# An antibody meets ribosomal protein uL23

Let's begin with the surface our antibody covers: two helical stretches, a little strand, and the loops beside them, including the C-terminal tail. It belongs to large ribosomal subunit protein uL23 from Acidithiobacillus ferrooxidans.

Here is the target: MNAERKYLVLLAPVISEKSTMVQQQANQFVFKVARDATKREIRSAVEKLFEVQVLSVQTCNYLGKEKRVGRHVGRRSSWKKAYVRLAEGSSIDYGVA

And here is our starting antibody Fv: VH: EVQLQQSGPGLVKPSQTLSLTCAISGDSVSNTGNRWNWIRQSPSRGLEWLGRTMFISQWFNDYAVSVKSRITINPDTSKNQFSLQLNSVTPEDTAVYYCARAQLMEDSDYSRVPFDVWGQGTMVTVSS VL: QAVVTQPASVSGSPGQSITISCTGTSSDVRLMDYVSWYQQHPGKAPKLIIYEATKRASGISYRFSGSKSGNTASLTISGLQAEDEANYYCSSGRGRVSFGGGTKVTVL

Nothing here is measured in a lab; every structure and every outcome is a computed prediction. Antibody residues are labelled heavy or light and numbered sequentially along each chain, and unlabelled residues are the target's. Each design makes its swaps on the parent sequence, meaning the best so far, and they carry forward only if it beats that parent.

## Around the target's F50, E51 and tail

We start with heavy R35E + S57F + Y110Q. Heavy R35 hydrogen-bonds to the L49 backbone and pairs with E51, while heavy S57 grazes L11. Heavy Y110 lies against A3, K6 and K48 and bonds to the A3 backbone. The combination is predicted to be unfavorable for binding. No reliable pose emerges, so I can only suggest that an acid placed beside E51 is repelled.

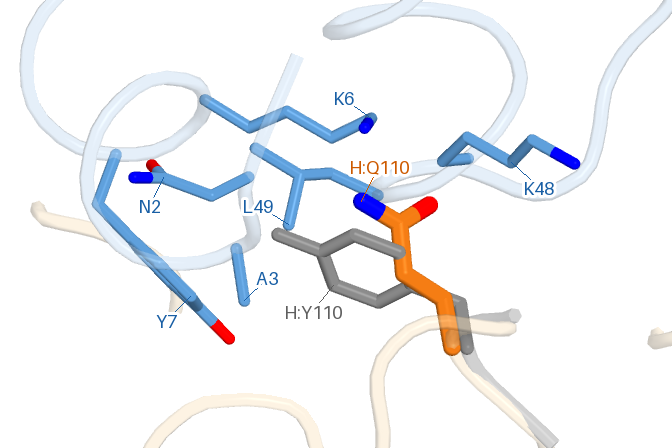
Heavy Y110Q is laid onto the earlier pose near A3, K6 and K48, with the old side chain gray, the new one orange and target residues blue. Dashes in these pictures mark polar contacts in a single prediction; the text counts only contacts that most of the models share.

Next is heavy N61H, at a residue whose backbone bonds to the backbone of D93. In the model, this variant engages the target about as strongly as the parent sequence does. Histidine keeps that bond, which needs no particular side chain, and its added hydrogen bond and packing at G95 apparently count for little.

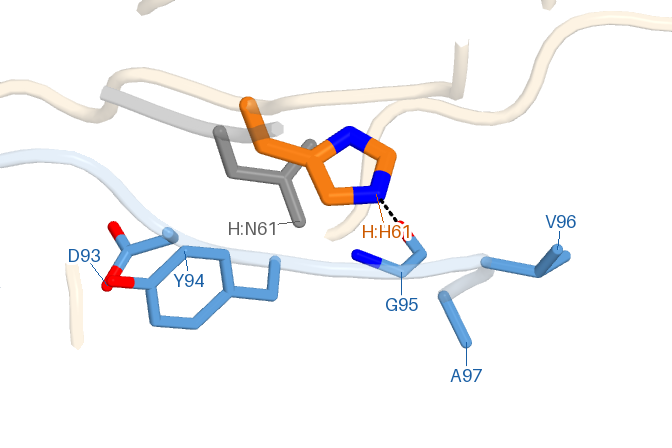
Heavy N61H is shown beside the target's D93 through A97.

Now take heavy R52E. The arginine bonds to the F50 backbone and forms a salt bridge with E51. Predicted affinity is severely compromised, and the antibody cannot be placed with confidence. Glutamate probably forfeits both interactions and repels E51 as well.

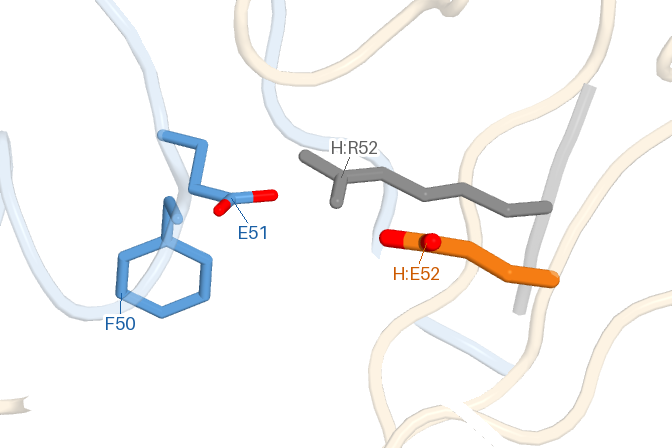
Heavy R52E is shown with F50 and E51.

What about heavy D107Y + R112V? Heavy D107 has no stable contact, and heavy R112 is another salt-bridge partner of E51. Benchmarked against the parent sequence, this design ranks about equally for predicted binding. The tyrosine finds no lasting partner, and valine rests against E51, so this particular bridge looks dispensable.

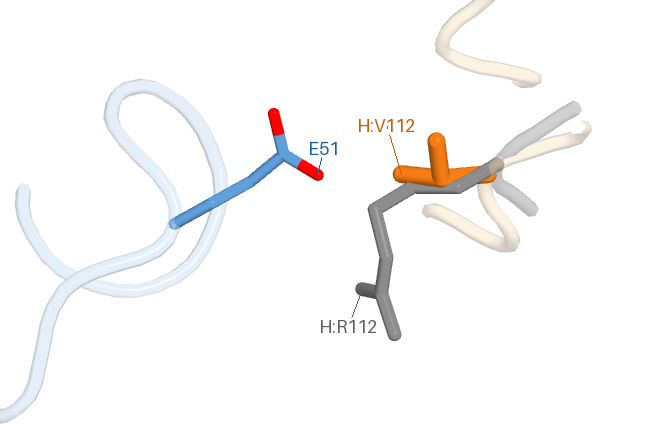
Heavy R112V is shown next to E51.

Then comes heavy F60L + heavy E106D + light G95L. Heavy F60 nestles among P13, F31, F50, I92 and Y94. Heavy E106 bonds to and leans on Y7, and light G95 brushes E51. These swaps are computed to be highly unfavorable for binding, leaving no trustworthy pose. Leucine may fit that hydrophobic patch poorly, but we cannot separate it from its companions.

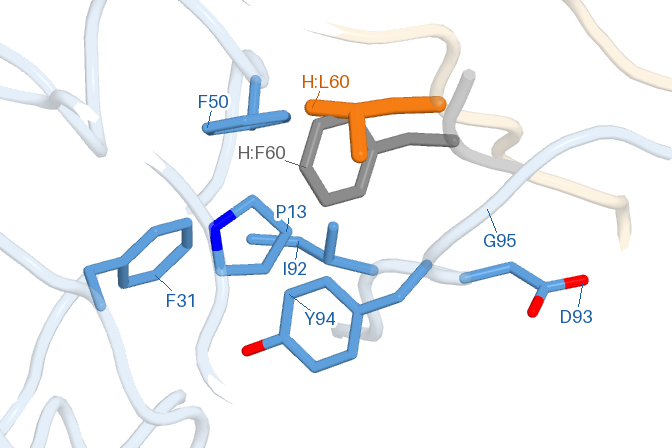
Heavy F60L is shown among P13, F31, F50, I92 and Y94.

## Heavy CDR2 and the surface around P13

Consider heavy Q58F + Y110G. Heavy Q58 touches P13, while heavy Y110, over in CDR3, covers A3, K6 and K48. This variant is predicted to engage the target more strongly than the parent sequence does, so both swaps carry forward. Phenylalanine spans A12 and P13, and glycine makes no steady contact. A ring plausibly suits those nonpolar strand residues better than an amide does, though removing the tyrosine may also contribute.

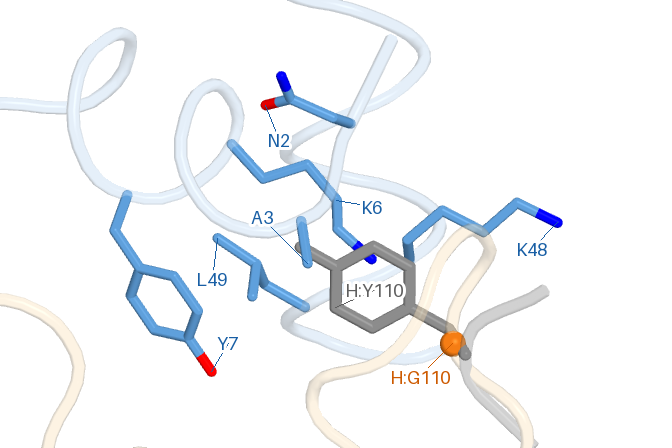
Heavy Y110G is shown near A3, K6, Y7 and K48.

We return to the ring among P13, F31, F50, I92 and Y94 with heavy F60M. Expected affinity is essentially unaltered. Methionine keeps F50, I92 and Y94. Nearby, heavy I56 gains Y7 and heavy F58 gains L10 and L11, while heavy K68 loses its salt bridge to D93. A flexible hydrophobic side chain seems an adequate substitute, but the parent keeps its phenylalanine.

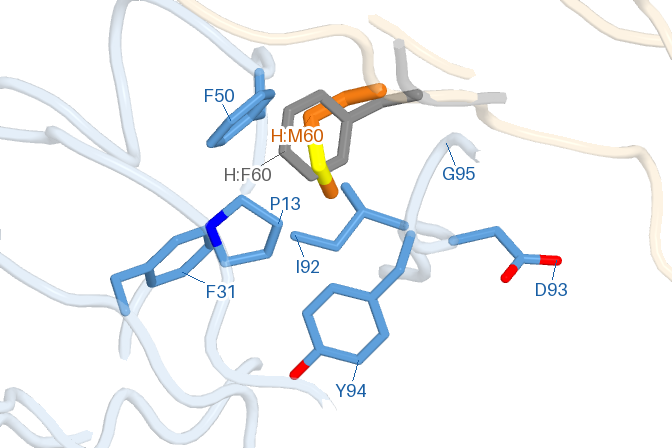
Heavy F60M is shown with P13, F31, F50, I92 and Y94.

Heavy S57K replaces a serine that, in the current parent, hydrogen-bonds to the L10 backbone. Set against the parent sequence, it ranks higher for predicted binding and takes its place. Lysine bonds to the backbones of both Y7 and L10, and heavy I56 picks up Y7, although heavy T32 loses a backbone bond to that residue. The likely advantage is reach, since a long side chain tipped with an amine can serve separate carbonyls.

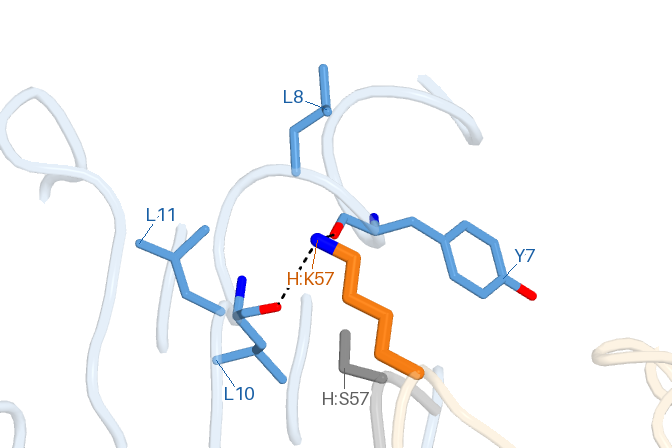
Heavy S57K is shown alongside Y7, L8, L10 and L11.

In heavy R52G + F58R, we change the arginine that holds F50 and E51, together with the ring on A12 and P13. The pair is modelled as strongly unfavorable for binding. There is no dependable pose to inspect, but glycine cannot make the salt bridge, and arginine brings charge to a nonpolar spot. Either could be responsible.

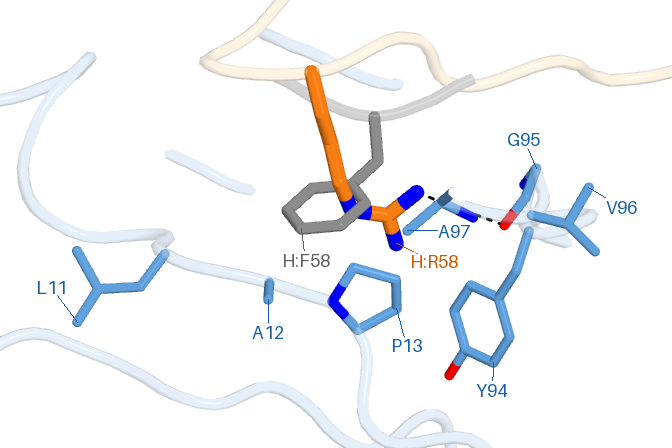
Heavy F58R is shown near L11, A12, P13 and the target's tail.

Heavy F60R again changes the ring seated between P13, F50 and their neighbors. This variant is expected to engage the target far less strongly than the parent sequence does, and its placement is uncertain. Since methionine is tolerated here, the problem is probably burying a charge, more than losing aromaticity.

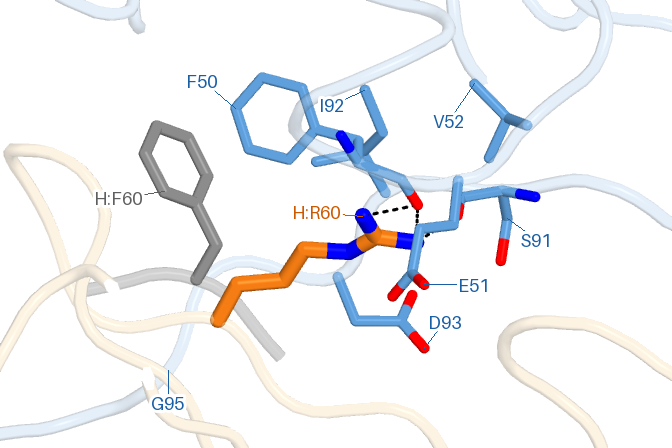
Heavy F60R is shown with target residues including F50, E51, I92 and D93.

Now heavy I56T, where isoleucine sits against Y7, L49 and F50. Computed affinity is badly compromised. Threonine only skims Y7 and F50, and other contacts go too: heavy K57 with L10, heavy F60 with P13, and heavy L104 with L49. Heavy R35 regains its starting bridge to E51, but that does not compensate. I infer that isoleucine's nonpolar bulk helps seat the whole loop.

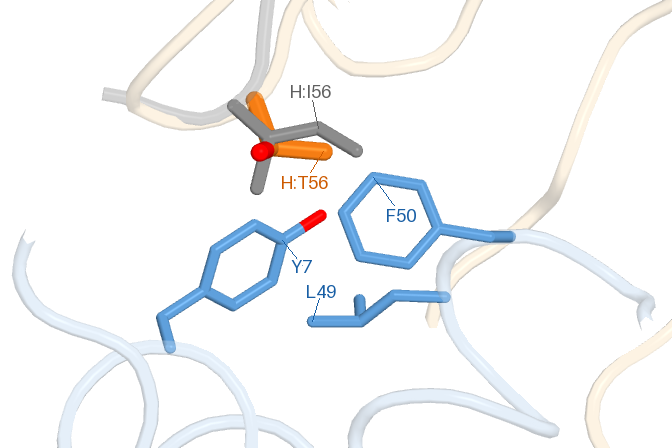
Heavy I56T is shown against Y7, L49 and F50.

Heavy M54V + N61Y changes a methionine resting on F50 and the backbone partner of D93. Compared with the parent sequence, the design ranks lower for predicted binding. Tyrosine keeps the backbone bond and lies along D93, Y94 and G95, but valine loses hold of F50. Heavy W59 stops packing against G95 and heavy K68 loses D93, while heavy R35 bridges to E51. Valine may be too short, or tyrosine may disturb the tail.

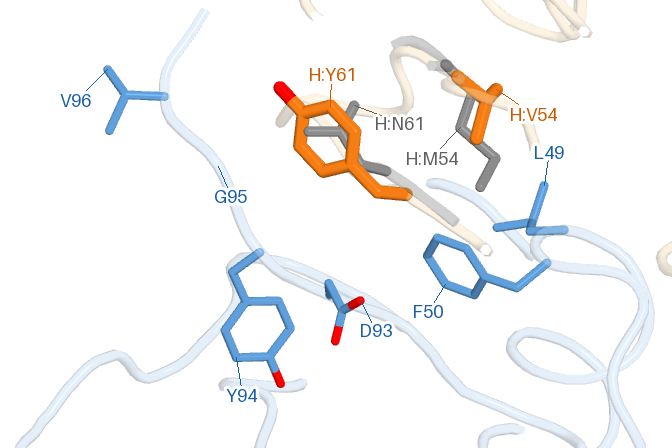
Heavy M54V + N61Y is shown with L49, F50 and D93 through V96.

## Heavy CDR1, CDR3 and the target's helices

With heavy R35F + N61Q, we alter residues bonded to the backbones of L49 and D93, respectively. The prediction is sharply unfavorable for binding. Glutamine keeps its bond and adds one to G95, but phenylalanine hardly reaches L49. Despite new contacts elsewhere, heavy R52, heavy M54 and heavy I56 all lose interactions with F50. Because heavy position 61 accepts histidine, I suspect the missing arginine, though this design does not isolate it.

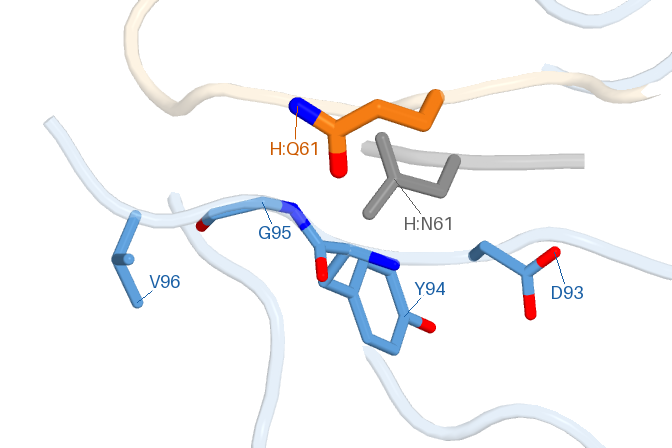
Heavy N61Q is shown beside D93, Y94, G95 and V96.

Next we have heavy G33E + M54L + D107L. Of the old residues, only heavy M54 has a steady partner, F50. The variant is modelled to engage the target more strongly than the parent sequence does, and all three swaps are kept. Heavy E33 just brushes Y7, heavy L54 retains F50, and heavy L107 settles onto A3, E4 and Y7. Heavy L104 gains K48, heavy E106 gains K6, and heavy R35 bridges to E51, while heavy R112 no longer packs against E51. The new leucine on the helix is an attractive explanation, in a place where tyrosine found no grip, but the credit belongs to the set.

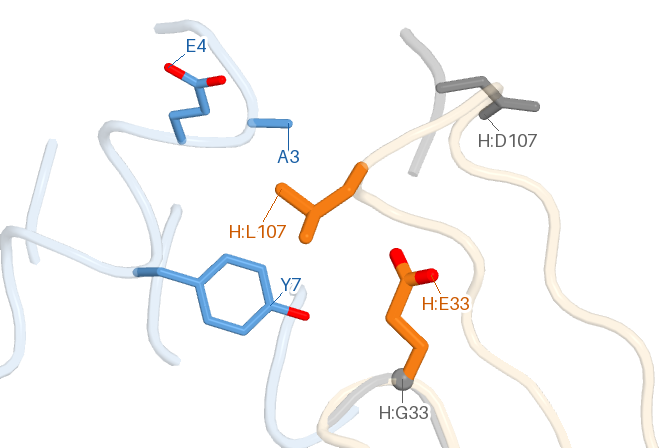
Heavy D107L + G33E is shown near A3, E4 and Y7, with the old binder laid onto the new pose.

Heavy L104P replaces a leucine lying across K48 and L49. Predicted affinity is compromised. Proline merely grazes E51, and we lose the heavy R35 bridge to E51, along with packing of heavy W59 on G95 and heavy E106 on Y7. Proline offers less reach and may also reshape the loop.

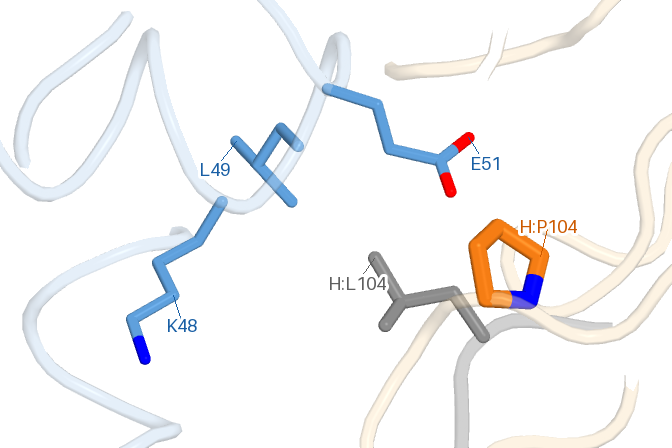
Heavy L104P is shown with K48, L49 and E51.

Heavy V29I + heavy V113I + light L31Y changes three loop residues with no stable target contact. Benchmarked against the parent sequence, it ranks about equally for computed binding. The replacements make no stable contact either, which probably explains why.

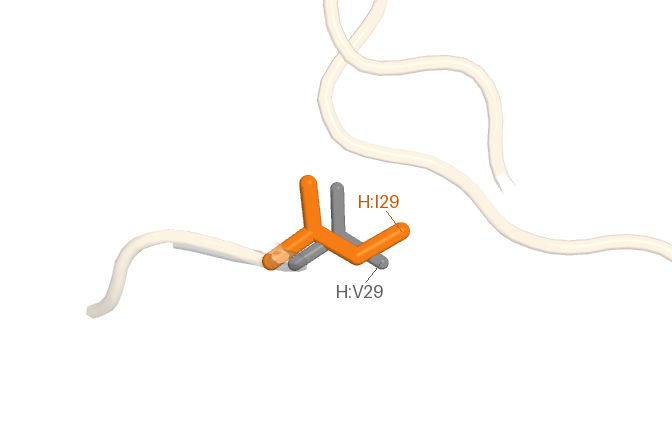
Heavy V29I is shown with no target residue close enough to draw.

## The whole interface

The best design overall carries heavy G33E + M54L + S57K + Q58F + D107L + Y110G, with the light chain unchanged. It is predicted to bind far better than the start, and its modelled interface is moderately confident.

Here is its sequence: VH: EVQLQQSGPGLVKPSQTLSLTCAISGDSVSNTENRWNWIRQSPSRGLEWLGRTLFIKFWFNDYAVSVKSRITINPDTSKNQFSLQLNSVTPEDTAVYYCARAQLMELSDGSRVPFDVWGQGTMVTVSS VL: QAVVTQPASVSGSPGQSITISCTGTSSDVRLMDYVSWYQQHPGKAPKLIIYEATKRASGISYRFSGSKSGNTASLTISGLQAEDEANYYCSSGRGRVSFGGGTKVTVL

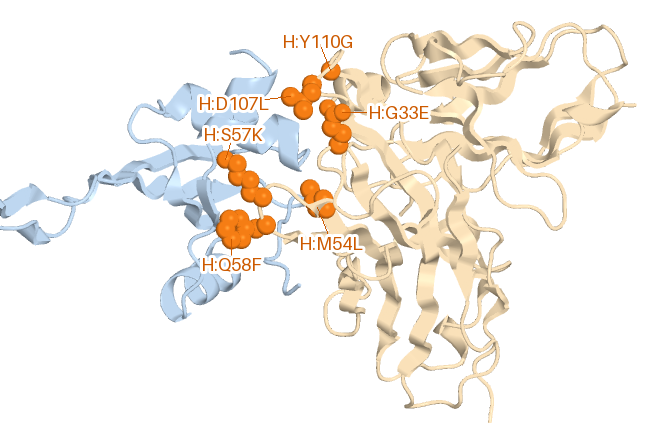
The final complex is shown with the target pale blue, the binder pale orange and side chains that differ from the start as orange spheres.

So what does this target want? The predictions favor a hydrophobic heavy CDR2, with isoleucine at heavy 56 against Y7, L49 and F50, and phenylalanine or methionine at heavy 60 beside F50 and I92. Around that core they favor long, positive hydrogen-bond donors: heavy R52, and probably heavy R35, for E51 and the nearby backbone, and heavy K57 for the backbones of Y7 and L10. Leucine suits heavy 104, over K48 and L49. Phenylalanine at heavy 58 and leucines at heavy 54 and 107 also fit, though each arrives with other swaps.

The predictions argue against reversing the charge at heavy 52, burying a charge at heavy 60, making heavy 56 smaller and polar, or putting proline at heavy 104. Extra tail contacts from heavy 61 bring no evident gain. What they favor is keeping the hydrophobic core and its flanking arginines, then extending onto the neighboring strand and helix.